Variants of a nanobody against a halobacterial DUF7344 protein

The target was a DUF7344 domain-containing protein from Halobacteria.

Target sequence: MGGFADQSDVPDAETLLSNRRRRYLLYCLHLYANPLKLPDIAHQVTVWERPDSPDVCLKTRLKTYMSLYHDHLPKLASADLVRYEQDEDMVELGPGVGGITPSLETRLRRDIDDLLGAEGSF

Starting nanobody, numbered sequentially along the chain: QWQLVESGGGLVQAGGSLRLSCTASGFAVSTNRMGWYRQTAGNEREWVAFIFGRGFTVYADSVKGRFTISRDNAKNTVYLQMNSLKPEDTAVYYCAAFEPHPPRFSWGQGTPVTVSS

Predicted starting complex, target first:
């Protein structure tokens, strides 16, 4: 009975949190607003991942959006960490997030200097 | 126009306490990242503490456990309670607000804090 449909069928939260872009999506919701529109999340993730330039930033934002939409949101949603509302393009924290909040906050404290440094490049 | 007005700085003995206040106008502290920076002579400003719009707080390692950031949304004011003060906490303390979309920093004028040994 146990172990068959358990952790092996859904990525565990620590594996999901190992990816920087997935963490940054969750940080947007945790720090700024819940729910939040996916384009706004993609914008903030792009800011945190690299210094802006007008041309590179636009292409990078579009690539970030598509990565979040096609890859990261489905993985986070399958673990109940987020819910995605398609009609409004809105992401919100899901019911599973309570179980990972301590881990998310620990990683956020490790990441905070990088996030603040990237924002200062404006 | 966003404006930030700090108060509460002064001279205090090591081991003592101060409470800094920062009253905001033009925006709500409840929806923005608010925080405190400090600057010693000849150095860049360094961050001290932040409170994010949803209430998450972060502290620099040098002040963790001694300083507490909080806010009163009805007064549109952010506080920095500074306990167990050390001479190395001597600095000009600046209130800051950060709007993420579009990114914008707003700064107060600064309030001097001197901690005597």

Every structure and outcome here was predicted by computation, and none rests on a binding measurement.

The first design changed R to V at position 33, in the nanobody's CDR1, and was predicted to bind worse than the start. R33 had formed a salt bridge with target E119, and with valine the complex could not be modelled reliably. A short, uncharged side chain cannot make that ion pair, which probably accounted for the loss.

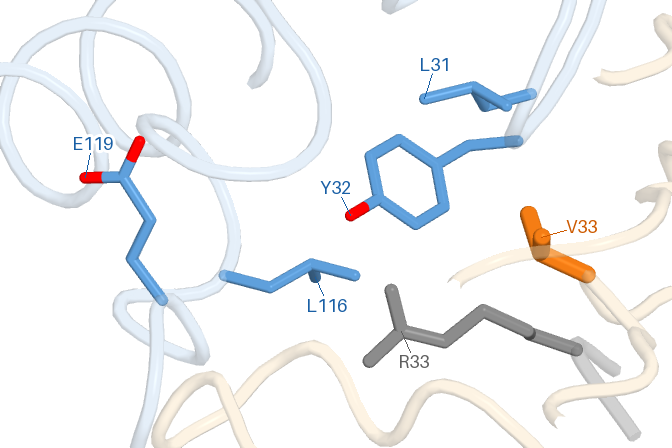
R to V at position 33, with the old side chain gray, the new one orange, and target L31, Y32, L116 and E119 blue. Only one of the repeated predictions is pictured each time, with dashes for its possible hydrogen bonds; the text follows the consensus of the predictions, so the two can differ.

Changing P to F at position 100, in CDR3, was predicted to be advantageous. Proline had touched only target Y32, whereas phenylalanine also reached L36, D40 and Q44, so the larger ring appeared to cover surface that had been left open. Nearby, binder H101 traded its contacts with target H43 and Q44 for packing and a hydrogen bond with D40, and binder P103 came to rest on H43. This became the best design so far.

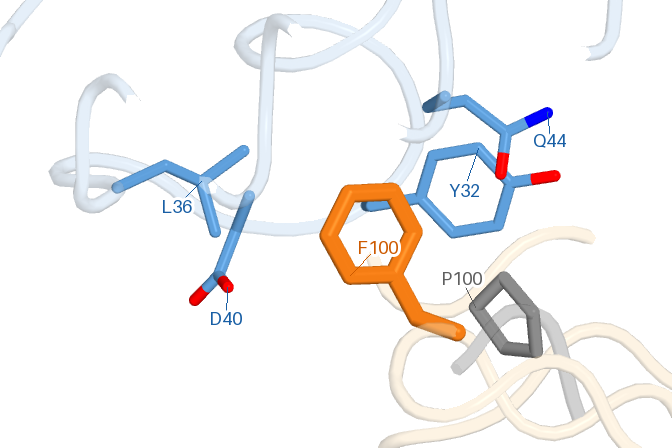
P to F at position 100, with target Y32, L36, D40 and Q44.

On that background, F to I at position 52, in CDR2, was expected to hurt badly. The phenyl ring had lain against target L31, Y32 and I112, and the isoleucine variant gave no dependable binding arrangement. Isoleucine is also hydrophobic, so the ring's size or flat shape seemed to matter.

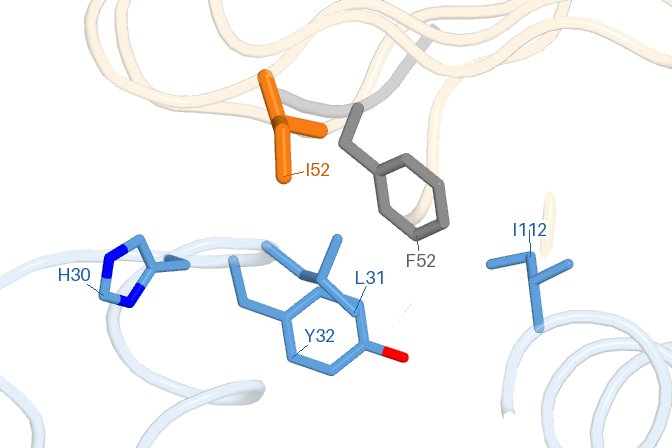
F to I at position 52, with target H30, L31, Y32 and I112.

A design with F to V at position 52 was predicted to bind far worse than the best design so far, and its placement on the target was uncertain. Valine is smaller still and presumably could not span the gap between target L31, Y32 and I112.

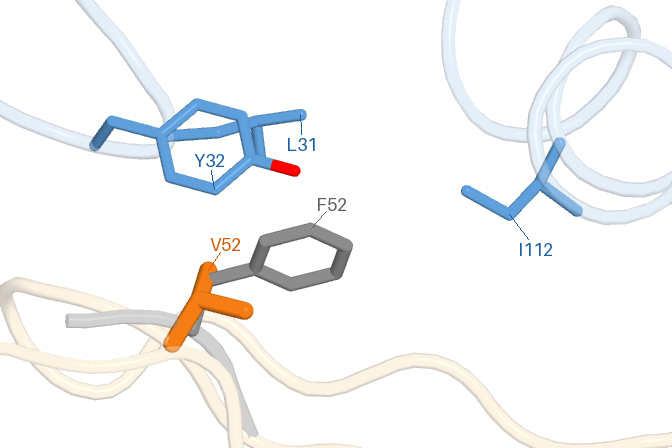
F to V at position 52, overlaid on the earlier pose beside target L31, Y32 and I112.

The edit of R to M at position 54, also in CDR2, was predicted to be damaging. R54 had hydrogen-bonded to the backbone of target L29, shared a main-chain hydrogen bond with L31, and packed along L31, Y32 and A33. Methionine touched only target H30. Its side chain cannot donate a hydrogen bond, and a new bond from binder R33 to target Y32 apparently did not make up the difference.

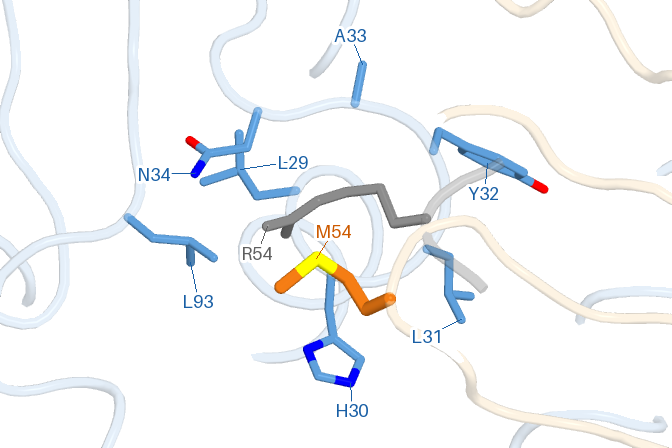
R to M at position 54, with target L29 through N34 and L93.

With F to Y at position 52, the nanobody was predicted to bind much worse. No trustworthy complex emerged, so there were no new contacts to explain why. Tyrosine adds only a hydroxyl, which suggested that the site formed by target L31, Y32 and I112 had no room or no partner for that polar group.

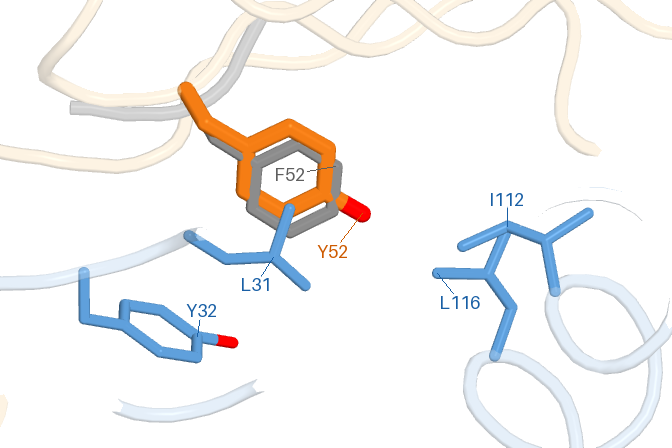
F to Y at position 52, overlaid on the earlier pose beside target L31, Y32, I112 and L116.

Next came F to W at position 50, in CDR2, which was expected to hurt. F50 had rested on target L116, while the tryptophan variant could not be placed with confidence. The larger indole may have crowded a contact that a single ring already filled.

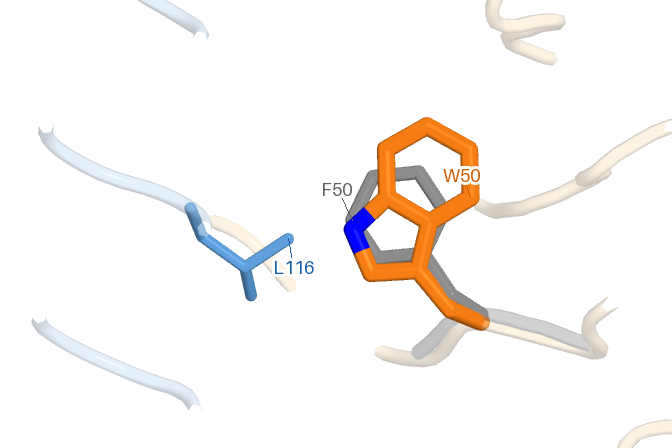
F to W at position 50, with target L116.

Changing R to F at position 54 was predicted to be severely damaging. Arginine's hydrogen bonds and packing along target L29 to A33 gave way to an ill-defined complex. Like methionine, phenylalanine has no side-chain donor, and its rigid bulk may have been harder to accommodate as well.

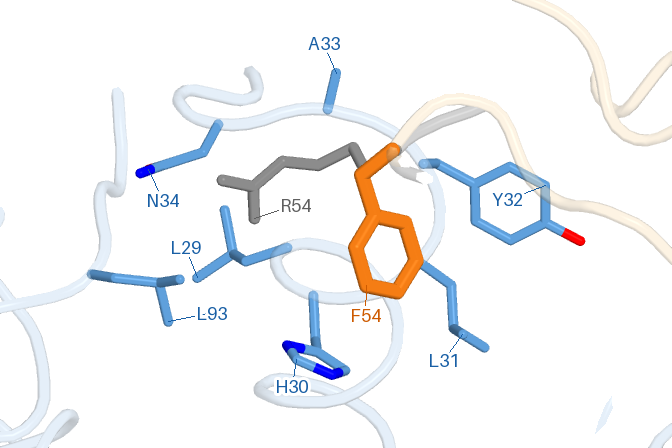
R to F at position 54, overlaid on the earlier pose beside target L29 through N34 and L93.

The design with F to E at position 105, in CDR3, was predicted to bind better. F105 had packed against target F122, whereas glutamate only grazed target E119, and binder R33 gained a hydrogen bond to target Y32. That bond may have contributed, but the local contacts did not explain the gain, since an aromatic contact was lost and two acidic groups were brought near each other. The edit joined F100 in the best design so far.

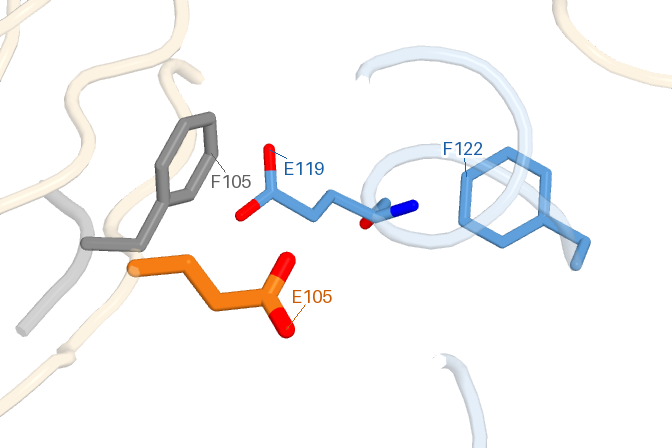
F to E at position 105, with target E119 and F122.

H to P at position 101, in CDR3, was predicted to be tolerated, with little change either way. Histidine's hydrogen bond to target D40 disappeared, but proline packed against L36 and D40, and binder P103 picked up target Q44. The added packing plausibly offset the lost bond. The edit was not carried forward.

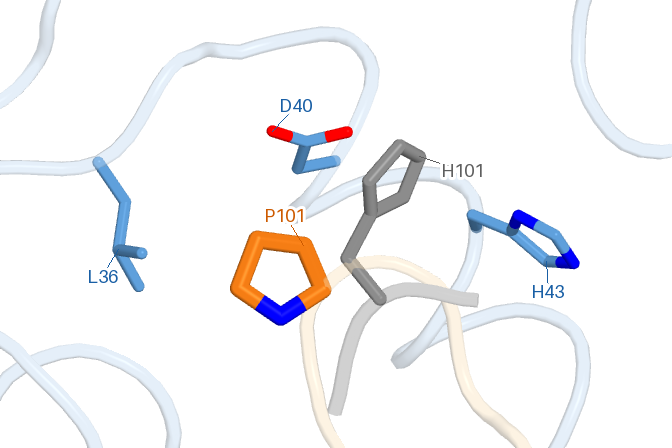
H to P at position 101, with target L36, D40 and H43.

An edit of F to T at position 52 was predicted to be highly damaging. In the best design so far the ring lay on target L31 and Y32, and threonine left the binding arrangement unresolved. Being small, branched and partly polar, it probably replaced little of the ring's surface.

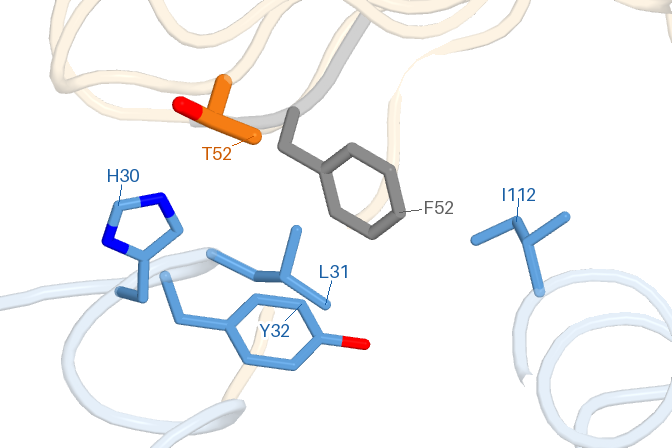
F to T at position 52, with target H30, L31, Y32 and I112.

In CDR1, R to W at position 33 was expected to hurt greatly. By this stage R33 made a salt bridge with target E119, hydrogen-bonded to Y32, and packed against Y32 and L116. Tryptophan yielded no reliable model of the complex. With both a small and a large neutral residue disfavored, the position seemed to need arginine's combination of charge and reach.

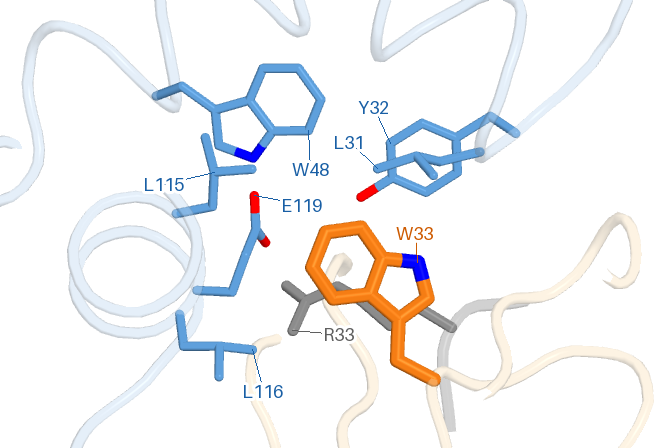
R to W at position 33, with target L31, Y32, W48, L115, L116 and E119.

The nanobody carrying F to H at position 52 was predicted to bind far worse. It could not be seated convincingly on the target, so whether any packing with target L31 and Y32 survived was unclear. Histidine is flat and aromatic but smaller and more polar than phenylalanine, which suggested that a ring alone was not enough.

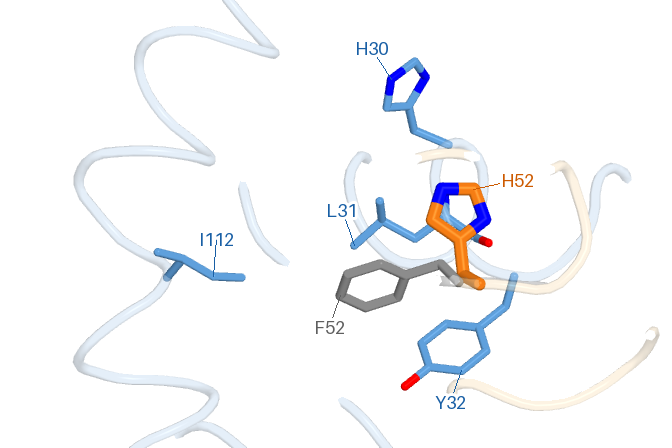
F to H at position 52, overlaid on the earlier pose beside target H30, L31, Y32 and I112.

Changing R to K at position 54 was predicted to be damaging. Lysine kept the main-chain bond with target L31, hydrogen-bonded to the backbone of L29 and H30, and packed against H30, L31 and Y32, though no longer A33. Such similar contacts did not readily explain the loss. Arginine's broad, planar guanidinium may have fitted this stretch better than an amine of the same charge.

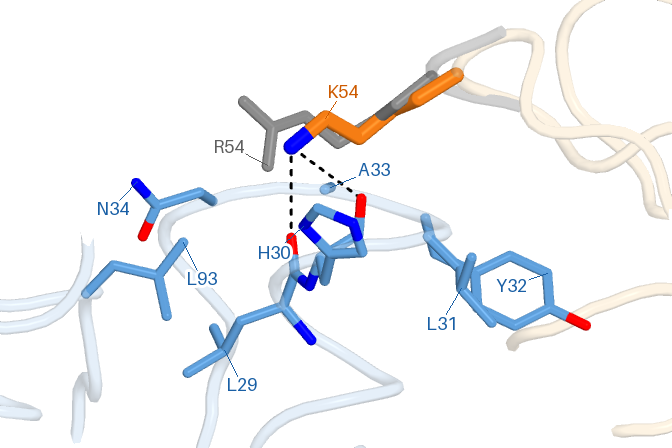
R to K at position 54, with target L29 through N34 and L93.

F to N at position 56, in CDR2, was expected to hurt severely. Phenylalanine had bridged target L31 and the helical residues E105 and L108, while asparagine reached only L31. The small amide apparently lacked the nonpolar surface to engage both parts of the target.

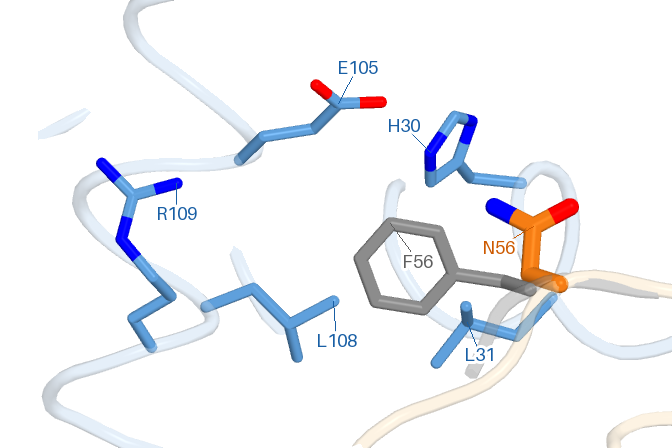
F to N at position 56, with target H30, L31, E105, L108 and R109.

With G to P at position 53, in CDR2, the design was predicted to bind far better. Glycine had made a main-chain hydrogen bond with target L31, and proline instead packed against Y32. Elsewhere, binder Y37 lost a hydrogen bond to the backbone of target L116, and binder Y37 and W107 lost contact with target G120. The gain despite those losses may have come from the new packing and from proline stiffening the loop between binder F52 and R54. This became the best design so far.

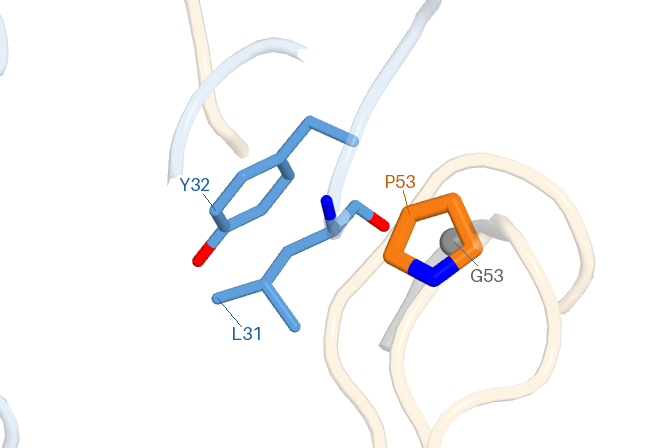
G to P at position 53, with target L31 and Y32.

The edit of F to N at position 100 was predicted to be tolerated, leaving the design about level with the best design so far. Phenylalanine had touched target C28, Y32, L36, D40 and Q44, and asparagine kept only Y32. Binder R33 also lost its contacts with Y32. However, binder H101 exchanged its hydrogen bond to target D40 for a bond and packing with Q44, and binder R54 gained contact with target H30. These shifts may have compensated, although the contacts did not fully explain the even outcome. F100 was retained.

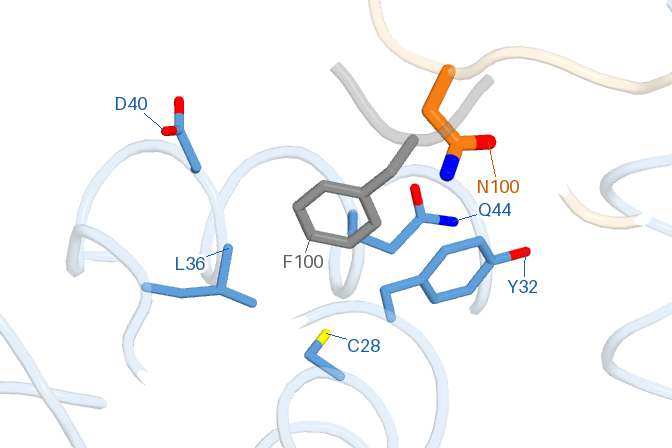
F to N at position 100, with target C28, Y32, L36, D40 and Q44.

The best design overall combined P to F at position 100, F to E at position 105 and G to P at position 53. It was predicted to bind far better than the start, with a confidently modelled interface.

Final sequence: QWQLVESGGGLVQAGGSLRLSCTASGFAVSTNRMGWYRQTAGNEREWVAFIFPRGFTVYADSVKGRFTISRDNAKNTVYLQMNSLKPEDTAVYYCAAFEFHPPRESWGQGTPVTVSS

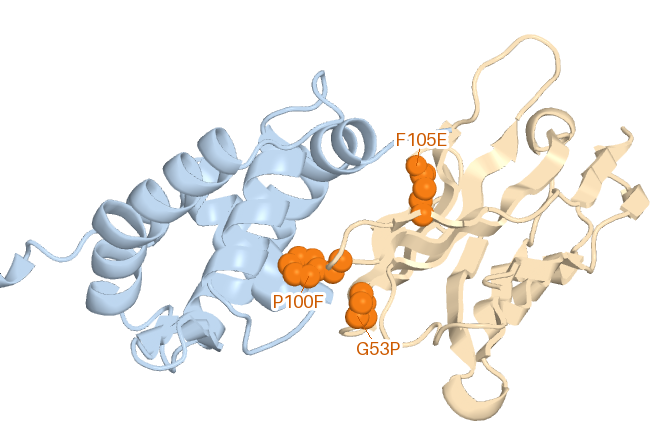
The whole final complex, with the target pale blue, the binder pale orange, and the side chains that differ from the start as orange spheres.

Taken together, the predictions favored a binder whose CDR2 fitted closely around target L31 and Y32. That meant phenylalanine at position 52, proline rather than glycine at 53, arginine at 54 to bond with the target's backbone, and phenylalanine at 56 to reach the helix bearing E105, L108 and R109. They also favored arginine at binder position 33, linking target E119 and Y32, and phenylalanine over tryptophan at 50, against target L116. Binder W47, T57 and V58 added contacts along target R109 to L116 but were never varied.

CDR3 was more forgiving in the predictions. Phenylalanine was preferred to proline at position 100, although asparagine did about as well on a later background. Position 101 accepted histidine or proline, and glutamate was preferred to phenylalanine at 105. The edits to avoid, by these predictions, were branched, smaller or more polar residues at 52, a small polar residue at 56, extra bulk at 50, neutral residues at 33, and replacements for arginine at 54, even lysine.